Scientist: The target is a DUF5615 domain-containing protein from Halobacteria: MITFCTDEHVPSVFITTLRSNDYDVVRATDVFGEGTDDAQLLEYCGEHDRILLTHDKKDFSGTIGETVAHAGIVIYTDPVFLRRDPETAVRTLDRIFDHYPQKELANKRIWLDQWRT

The starting nanobody, numbered sequentially, is: QVQLVESGGGLVQPGGSLRLSCAASGFSLDNYDVNWYRQVPGQGLEWVTSINDDGYSSYADSVKGRFTVSRDNPKSTVSLQMNSLKPEDTGVYYCMALDTDDPQDYHWGQGTQVTVSS

A model of the two together, with the target as the first chain:
Amino acid sequence: MITFCTDEHVPSVFITTLRSNDYDVVRATDVFGEGTDDAQLLEYCGEHDRILLTHDKKDFSGTIGETVAHAGIVIYTDPVFLRRDPETAVRTLDRIFDHYPQKELANKRIWLDQWRT
Amino acid sequence: QVQLVESGGGLVQPGGSLRLSCAASGFSLDNYDVNWYRQVPGQGLEWVTSINDDGYSSYADSVKGRFTVSRDNPKSTVSLQMNSLKPEDTGVYYCMALDTDDPQDYHWGQGTQVTVSS
């Protein structure tokens, strides 16, 4: 079972769809409430062996994602995809994990967009 | 006034080319990710391509190799070069700009019509 943590901006319909497809998902707001510091969130995900799913935040696609140890980051540029076509978005994630065991994502950033068809 | 405006659509024969533009007015596209979608008659909204704020781009399989997205941040524009156009590419093309610092701060264009027909 692949384990995720999501930031507060991931659409609720996508979280529900992930959970219905055997993904184990924790929301950042359930752990920290609103306004969680990006480095703190990423550190939490690393300590709990959870892949962070987030939009293209400058910090996660840049310096923090390069310097803070973590369990992997999956980044998307298109929130409409997650909201309007959540089943296809889950199939896109399935393709990623068909190629990479979850443990191989440690300290890596994966762009969901590159796996879309 | 803050706007995102598409232009460059039109009527073209199969095998032809068009260049669409997505221009920000009243704000800068620095720090914005841009996605292109199309509304094809009889179907829902279809994702075409994305380009992140650093220029990293991705394409739907149906357009890969034929379409090229690029950005010119000083001019606050993103361009979509469409080559080898097919009738299946007919639709209304929309761009959407998403702020990488605030994903609730995003803008949609009004769309530009592309018609590929003999």
């Amino acid at each position: 079972m692949i384990t995720f943590c999501t930031d507060e901006h991931v659409p609720s319909v996508f979280i529900t769809t992930l959970r219905s497809n055997d993904y184990d998902v924790v929301r950042a707001t359930d752990v920290f409430g609103e306004g969680t510091d990006d480095a703190q969130l990423l550190e939490y995900c690393g300590e709990h062996d959870r892949i962070l799913l987030t939009h293209d935040k400058k910090d996660f696609s840049g310096t923090i994602g390069e310097t803070v140890a973590h369990a992997g980051i999956v980044i998307y540029t298109d929130p409409v995809f997650l909201r309007r076509d959540p089943e296809t978005a889950v199939r896109t994630l399935d393709r990623i994990f068909d190629h990479y065991p979850q443990k191989e994502l440690a300290n890596k950033r994966i762009w969901l967009d590159q796996w879309r068809t | 006034q803050v706007q995102l405006v598409e232009s460059g659509g039109g009527l073209v024969q199969p095998g032809g080319s068009l260049r669409l533009s997505c221009a920000a007015s009243g704000f800068s596209l620095d720090n914005y990710d841009v996605n292109w979608y199309r509304q094809v008659p009889g179907q829902g909204l279809e994702w075409v391509t994305s380009i992140n704020d650093d220029g990293y781009s991705s394409y739907a399989d149906s357009v890969k190799g034929r379409f090229t997205v690029s950005r010119d941040n000083p001019k606050s524009t993103v361009s979509l070069q469409m080559n080898s156009l097919k009738p299946e590419d007919t639709g209304v093309y929309y761009c959407m700009a998403l702020d990488t610092d605030d994903p609730q701060d995003y803008h949609w264009g009004q769309g530009t019509q592309v018609t590929v027909s003999s």

Colleague: All structures and binding effects here are model predictions, so experiments might show something different.

Scientist: What does D33Y do? Binder D33 rests against target T77 and the similarly charged D56.

Colleague: Predicted affinity increases, and Y33 stays. It hydrogen-bonds to the target backbone at H55 and K57 and contacts T77 and W111, while binder D53 gains a salt bridge to target K57. Added packing and reduced repulsion probably both help.

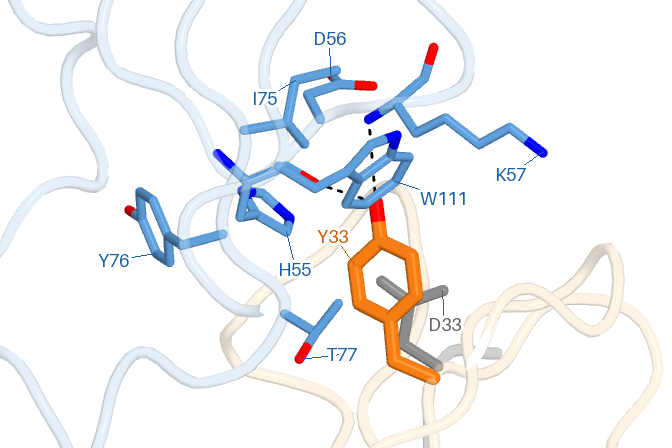
D33Y near target H55, D56, K57, T77 and W111, with the old side chain gray, the new one orange and target residues blue. The close-ups each come from a single predicted structure, whose polar contacts are dashed; the text follows the consensus of the predictions, so the two can differ.

Scientist: And N52L, where the asparagine lies against target W111?

Colleague: It underperforms the best design so far by a wide margin in silico. No reliable binding arrangement emerges, so I can only suggest that branched leucine fits this space poorly.

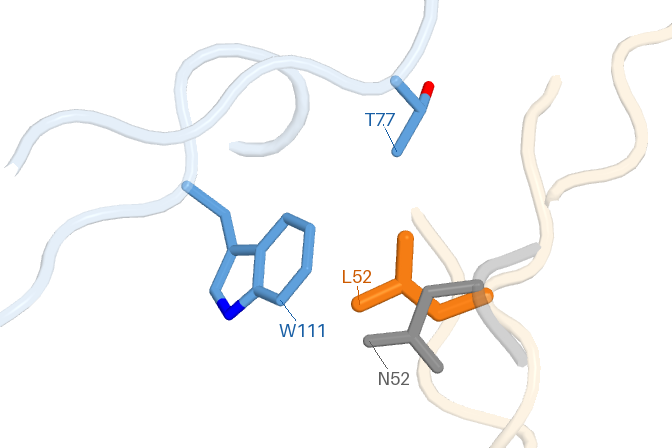
N52L overlaid on the earlier pose, beside target T77 and W111.

Scientist: Binder L98, in CDR3, touches target P79. What about L98V?

Colleague: Predicted affinity increases greatly, and V98 is kept. Valine still touches target P79, now joined by binder P103. Binder M96 reaches target V80, and binder Y37 hydrogen-bonds to target R116. A shorter side chain may let its neighbors settle closer.

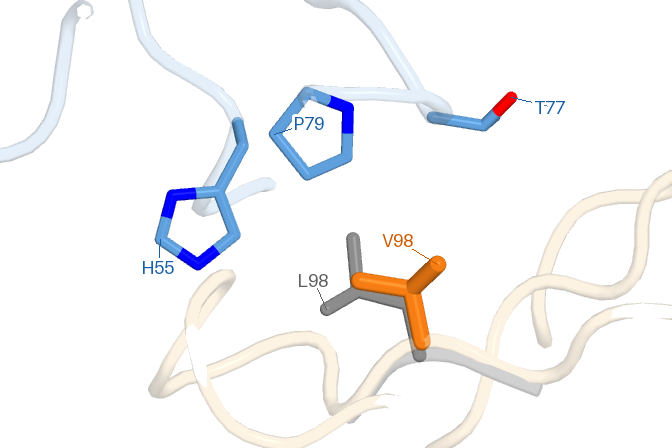
L98V with target H55, T77 and P79.

Scientist: How does Y106E fare? That tyrosine contacts target V80 and hydrogen-bonds to R83.

Colleague: This candidate underperforms in silico. Glutamate forms a salt bridge with target R83 but gives up V80, and hydrogen bonds to target D113 and R116 disappear elsewhere. Nonpolar contact seems more useful here than charge pairing.

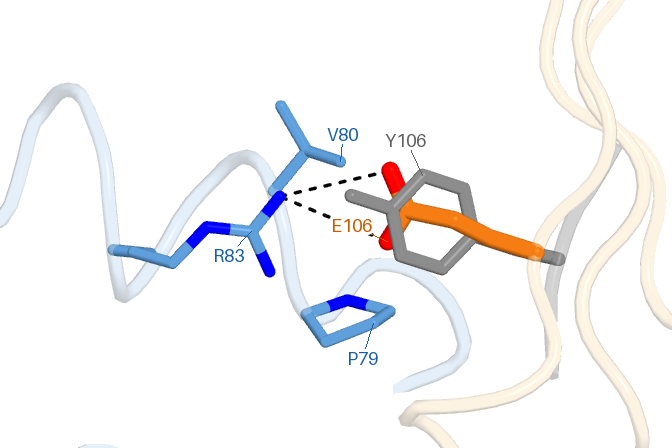
Y106E beside target P79, V80 and R83.

Scientist: In CDR2, binder D53 has that salt bridge to target K57. What happens with D53Y?

Colleague: Predicted affinity decreases. The ring lies against target K57 and K58, but the bridge goes, as do hydrogen bonds elsewhere to target T77, D113 and R116. With binder Y33 present, the packing apparently cannot repay those losses.

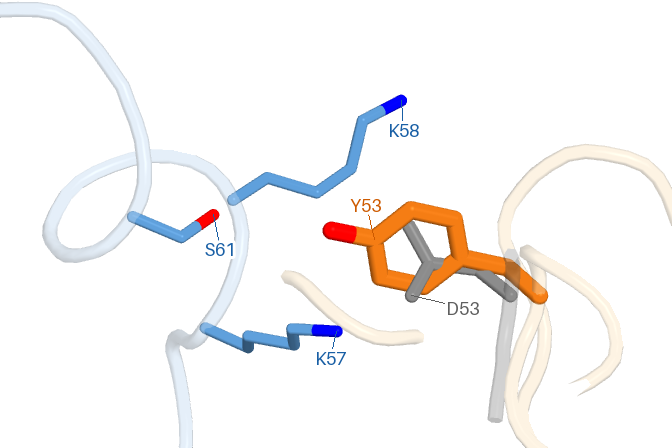
D53Y near target K57, K58 and S61.

Scientist: What about S50D, at a serine that hydrogen-bonds to target D113?

Colleague: There is a steep decrease in predicted affinity, and the binder's placement becomes uncertain. Putting one carboxylate beside another probably turns a hydrogen bond into repulsion.

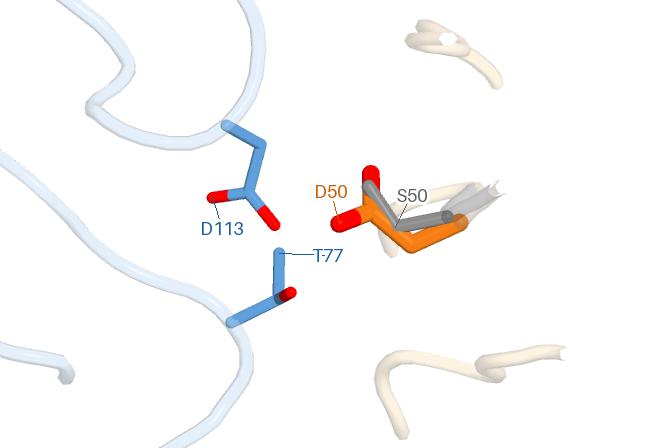
S50D superimposed on the earlier pose, with target T77 and D113.

Scientist: Consider Y33D/D53Y/S57T. Binder Y33 contacts target H55, K57, T77 and W111, binder D53 pairs with target K57, and binder S57 hydrogen-bonds through its backbone to target Q114.

Colleague: Together they outperform in silico, and all three carry forward. D33 again sits near the like charge of target D56, Y53 contacts target D56 and K58 and hydrogen-bonds to S61, and T57 keeps the backbone bond. Binder N52 gains a hydrogen bond to target D56. Two of these replacements run against earlier results, suggesting that context matters, but none can be credited alone.

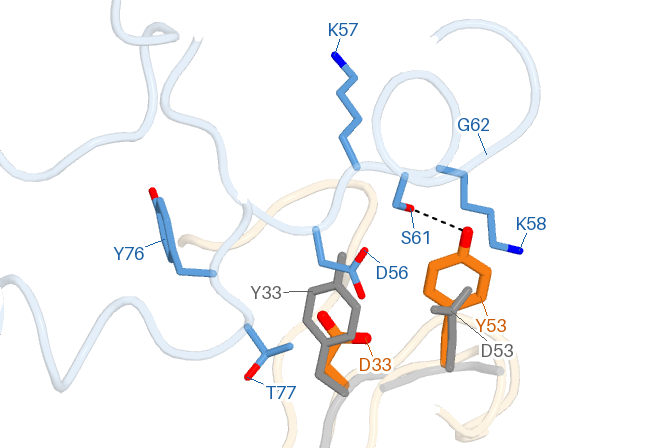
Y33D and D53Y among target D56, K57, K58, S61 and T77.

Scientist: And N52Y/T100N/Y106S? Binder N52 contacts target D56 and W111, T100's backbone hydrogen-bonds to target H55, and Y106 touches target V80.

Colleague: Predicted affinity decreases sharply, leaving no trustworthy model of the complex. Crowding at binder position 52 would fit the leucine result, though either of the other replacements could contribute.

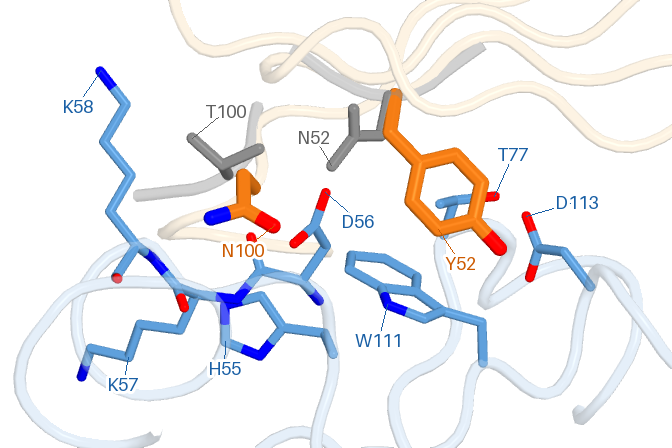
N52Y and T100N laid over the earlier pose, near target H55, D56 and W111.

Scientist: What of N52S/D102S/Y106M? N52 and Y106 start with those same contacts, and binder D102 only grazes target H9.

Colleague: Predicted affinity is essentially unchanged, so these are not adopted. S52 keeps target W111 without bonding to D56, M106 keeps target V80, and S102 has no lasting contact. Binder Y37 loses its bond to target R116. A small residue at 52 and a nonpolar one at 106 appear tolerable.

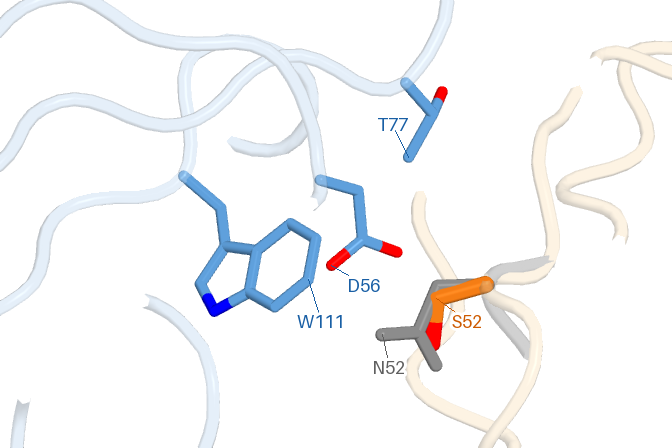
N52S with target D56, T77 and W111.

Scientist: In CDR1, binder N31 touches and hydrogen-bonds to target K58. What does N31D bring?

Colleague: It roughly ties in silico, and N31 stays. Aspartate keeps the contact and forms a salt bridge, perhaps gaining only enough to offset the cost of shedding water.

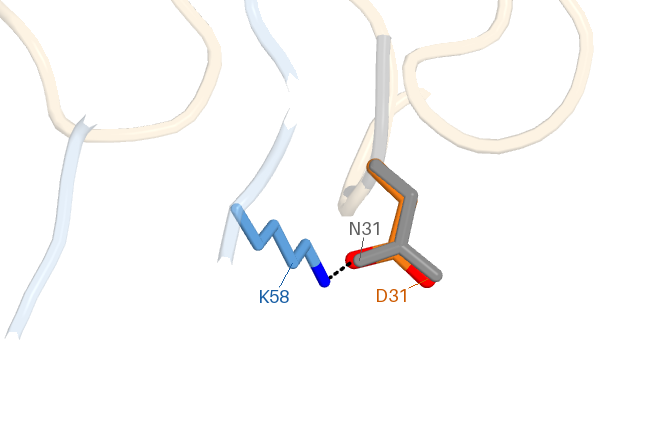
N31D beside target K58.

Scientist: How about D33N, with the binder's aspartate against target D56 and T77?

Colleague: Predicted affinity decreases. Asparagine hydrogen-bonds to the backbone of target D56 and retains T77, but neighboring contacts shift. Some are gained, while binder N52 leaves target W111 and binder N31 loses its packing against target K58. That rearrangement may outweigh the relief from repulsion.

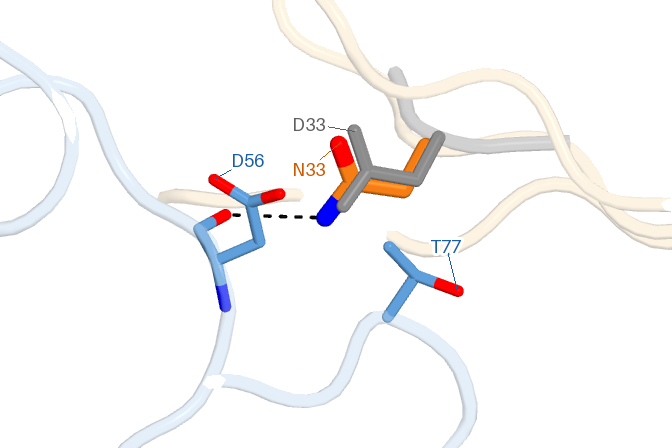
D33N next to target D56 and T77.

Scientist: Binder Y53 contacts target D56, K58 and S61. What follows from Y53D?

Colleague: Little changes in predicted affinity, and Y53 remains. Aspartate gives up the ring's contacts and sits near the negative charge of target D56, so the contacts don't explain the tie.

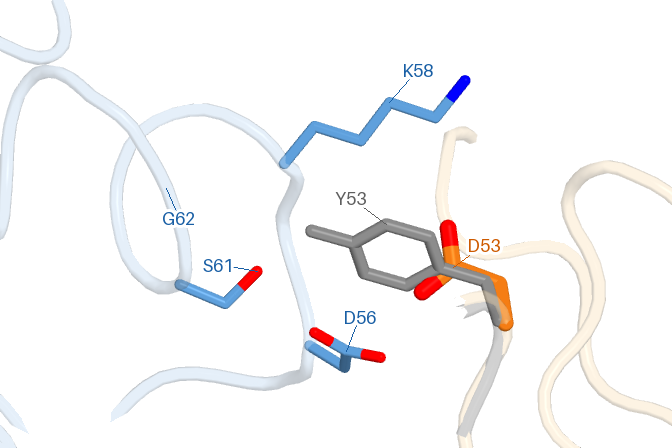
Y53D near target D56, K58 and S61.

Scientist: And P103T? This CDR3 proline sits against target H9 and H55.

Colleague: It underperforms heavily in silico, with no dependable docking arrangement. Proline's ring may both fit the histidines and hold the loop in shape, which threonine would struggle to reproduce.

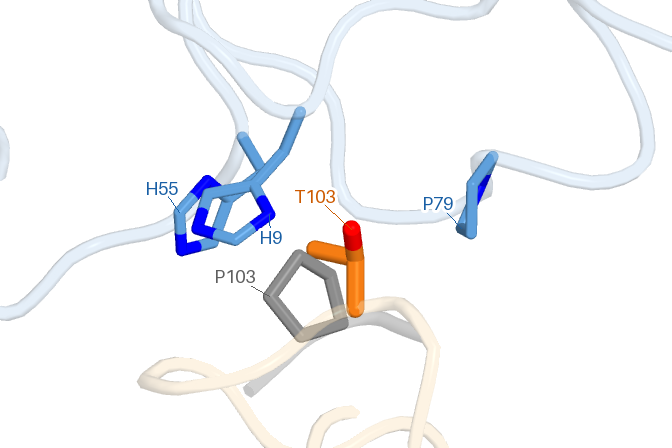
P103T overlaid on the earlier pose, with target H9, H55 and P79.

Scientist: Take T57V/S58H/T100G. The backbones of binder T57 and T100 hydrogen-bond to target Q114 and H55, respectively. Binder S58 touches target D113 and hydrogen-bonds to Q114.

Colleague: The decrease in predicted affinity is large. G100 keeps its backbone bond, but V57 loses steady contact, and H58 touches target W111, D113 and Q114 without hydrogen bonding. Binder Y56 also lets go of target Q114. Disruption around that glutamine is a plausible cause, though no single replacement is isolated.

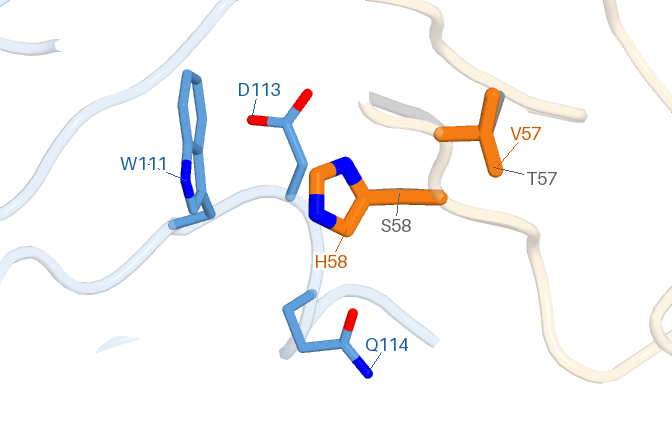
S58H and T57V beside target W111, D113 and Q114.

Scientist: Binder Q104 has no persistent target contact. What does Q104N do?

Colleague: In silico it underperforms severely, and the binder cannot be placed with confidence. Direct contacts offer no explanation; an effect on loop shape is possible.

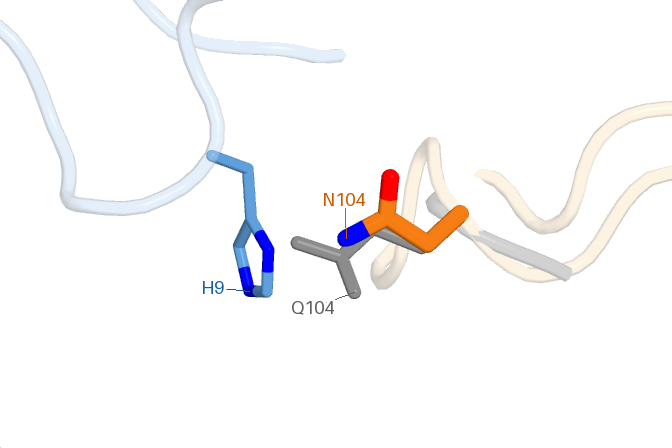
Q104N superimposed on the earlier pose, near target H9.

Scientist: What about N31R/Y53A/V98F? Binder N31 contacts target K58, Y53 contacts target D56, K58 and S61, and V98 touches target P79.

Colleague: Predicted affinity decreases greatly, and no clear binding geometry emerges. Arginine might repel target K58, and phenylalanine might crowd a site where valine beat leucine, but their effects cannot be separated from alanine's.

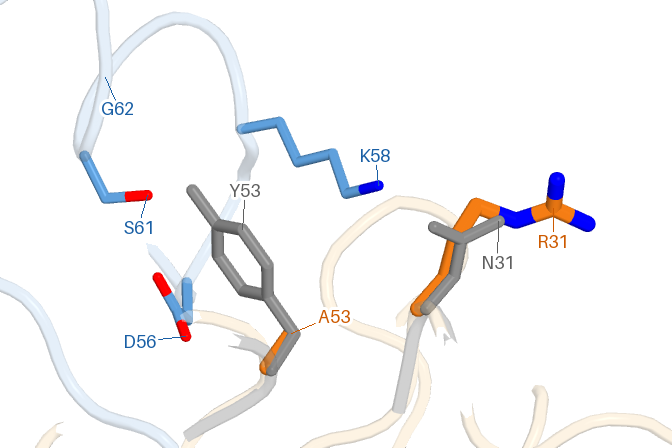
Y53A and N31R laid over the earlier pose, near target D56, K58 and S61.

Scientist: And Y56E? The binder's tyrosine lies against target W111 and Q114, hydrogen-bonding to the latter.

Colleague: This replacement underperforms in silico. Glutamate makes no sustained contact, probably because it lacks the broad ring that covered those residues.

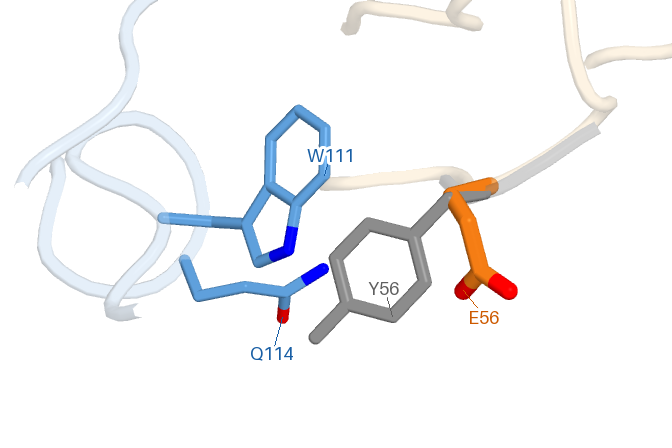
Y56E with target W111 and Q114.

Scientist: Which design is best overall?

Colleague: The one carrying D53Y/S57T/L98V relative to the start, which it far outperforms in silico, with a confidently predicted interface: QVQLVESGGGLVQPGGSLRLSCAASGFSLDNYDVNWYRQVPGQGLEWVTSINYDGYTSYADSVKGRFTVSRDNPKSTVSLQMNSLKPEDTGVYYCMAVDTDDPQDYHWGQGTQVTVSS

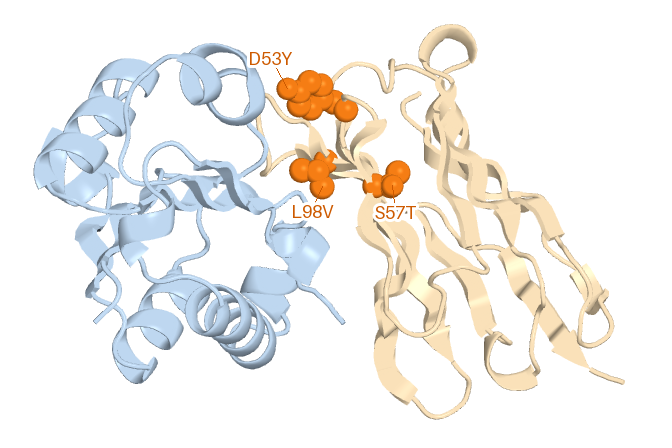
The final complex, with the target pale blue, the binder pale orange and side chains differing from the start as orange spheres.

Scientist: What does this target want from a binder?

Colleague: The predictions favor compact valine at binder position 98 against target P79, the clearest single gain. They also favor proline at 103 against target H9 and H55, tyrosine at 56 over target W111 and Q114, and apparently tyrosine or methionine at 106 against target V80.

Small polar residues seem to suit binder positions 50, 52, 57 and 58, which hydrogen-bond to target D56, D113 and Q114. Binder N35, Y37, W47 and D61 also support the modelled interface, though alternatives are untested. Binder positions 33 and 53 are best judged together, since their preferences seem to shift with context.

The predictions argue against acids at binder positions 50, 56 and 106, bulk at 52 and probably 98, and shortening Q104. They give little reason to add a salt bridge at the expense of existing packing and hydrogen bonds.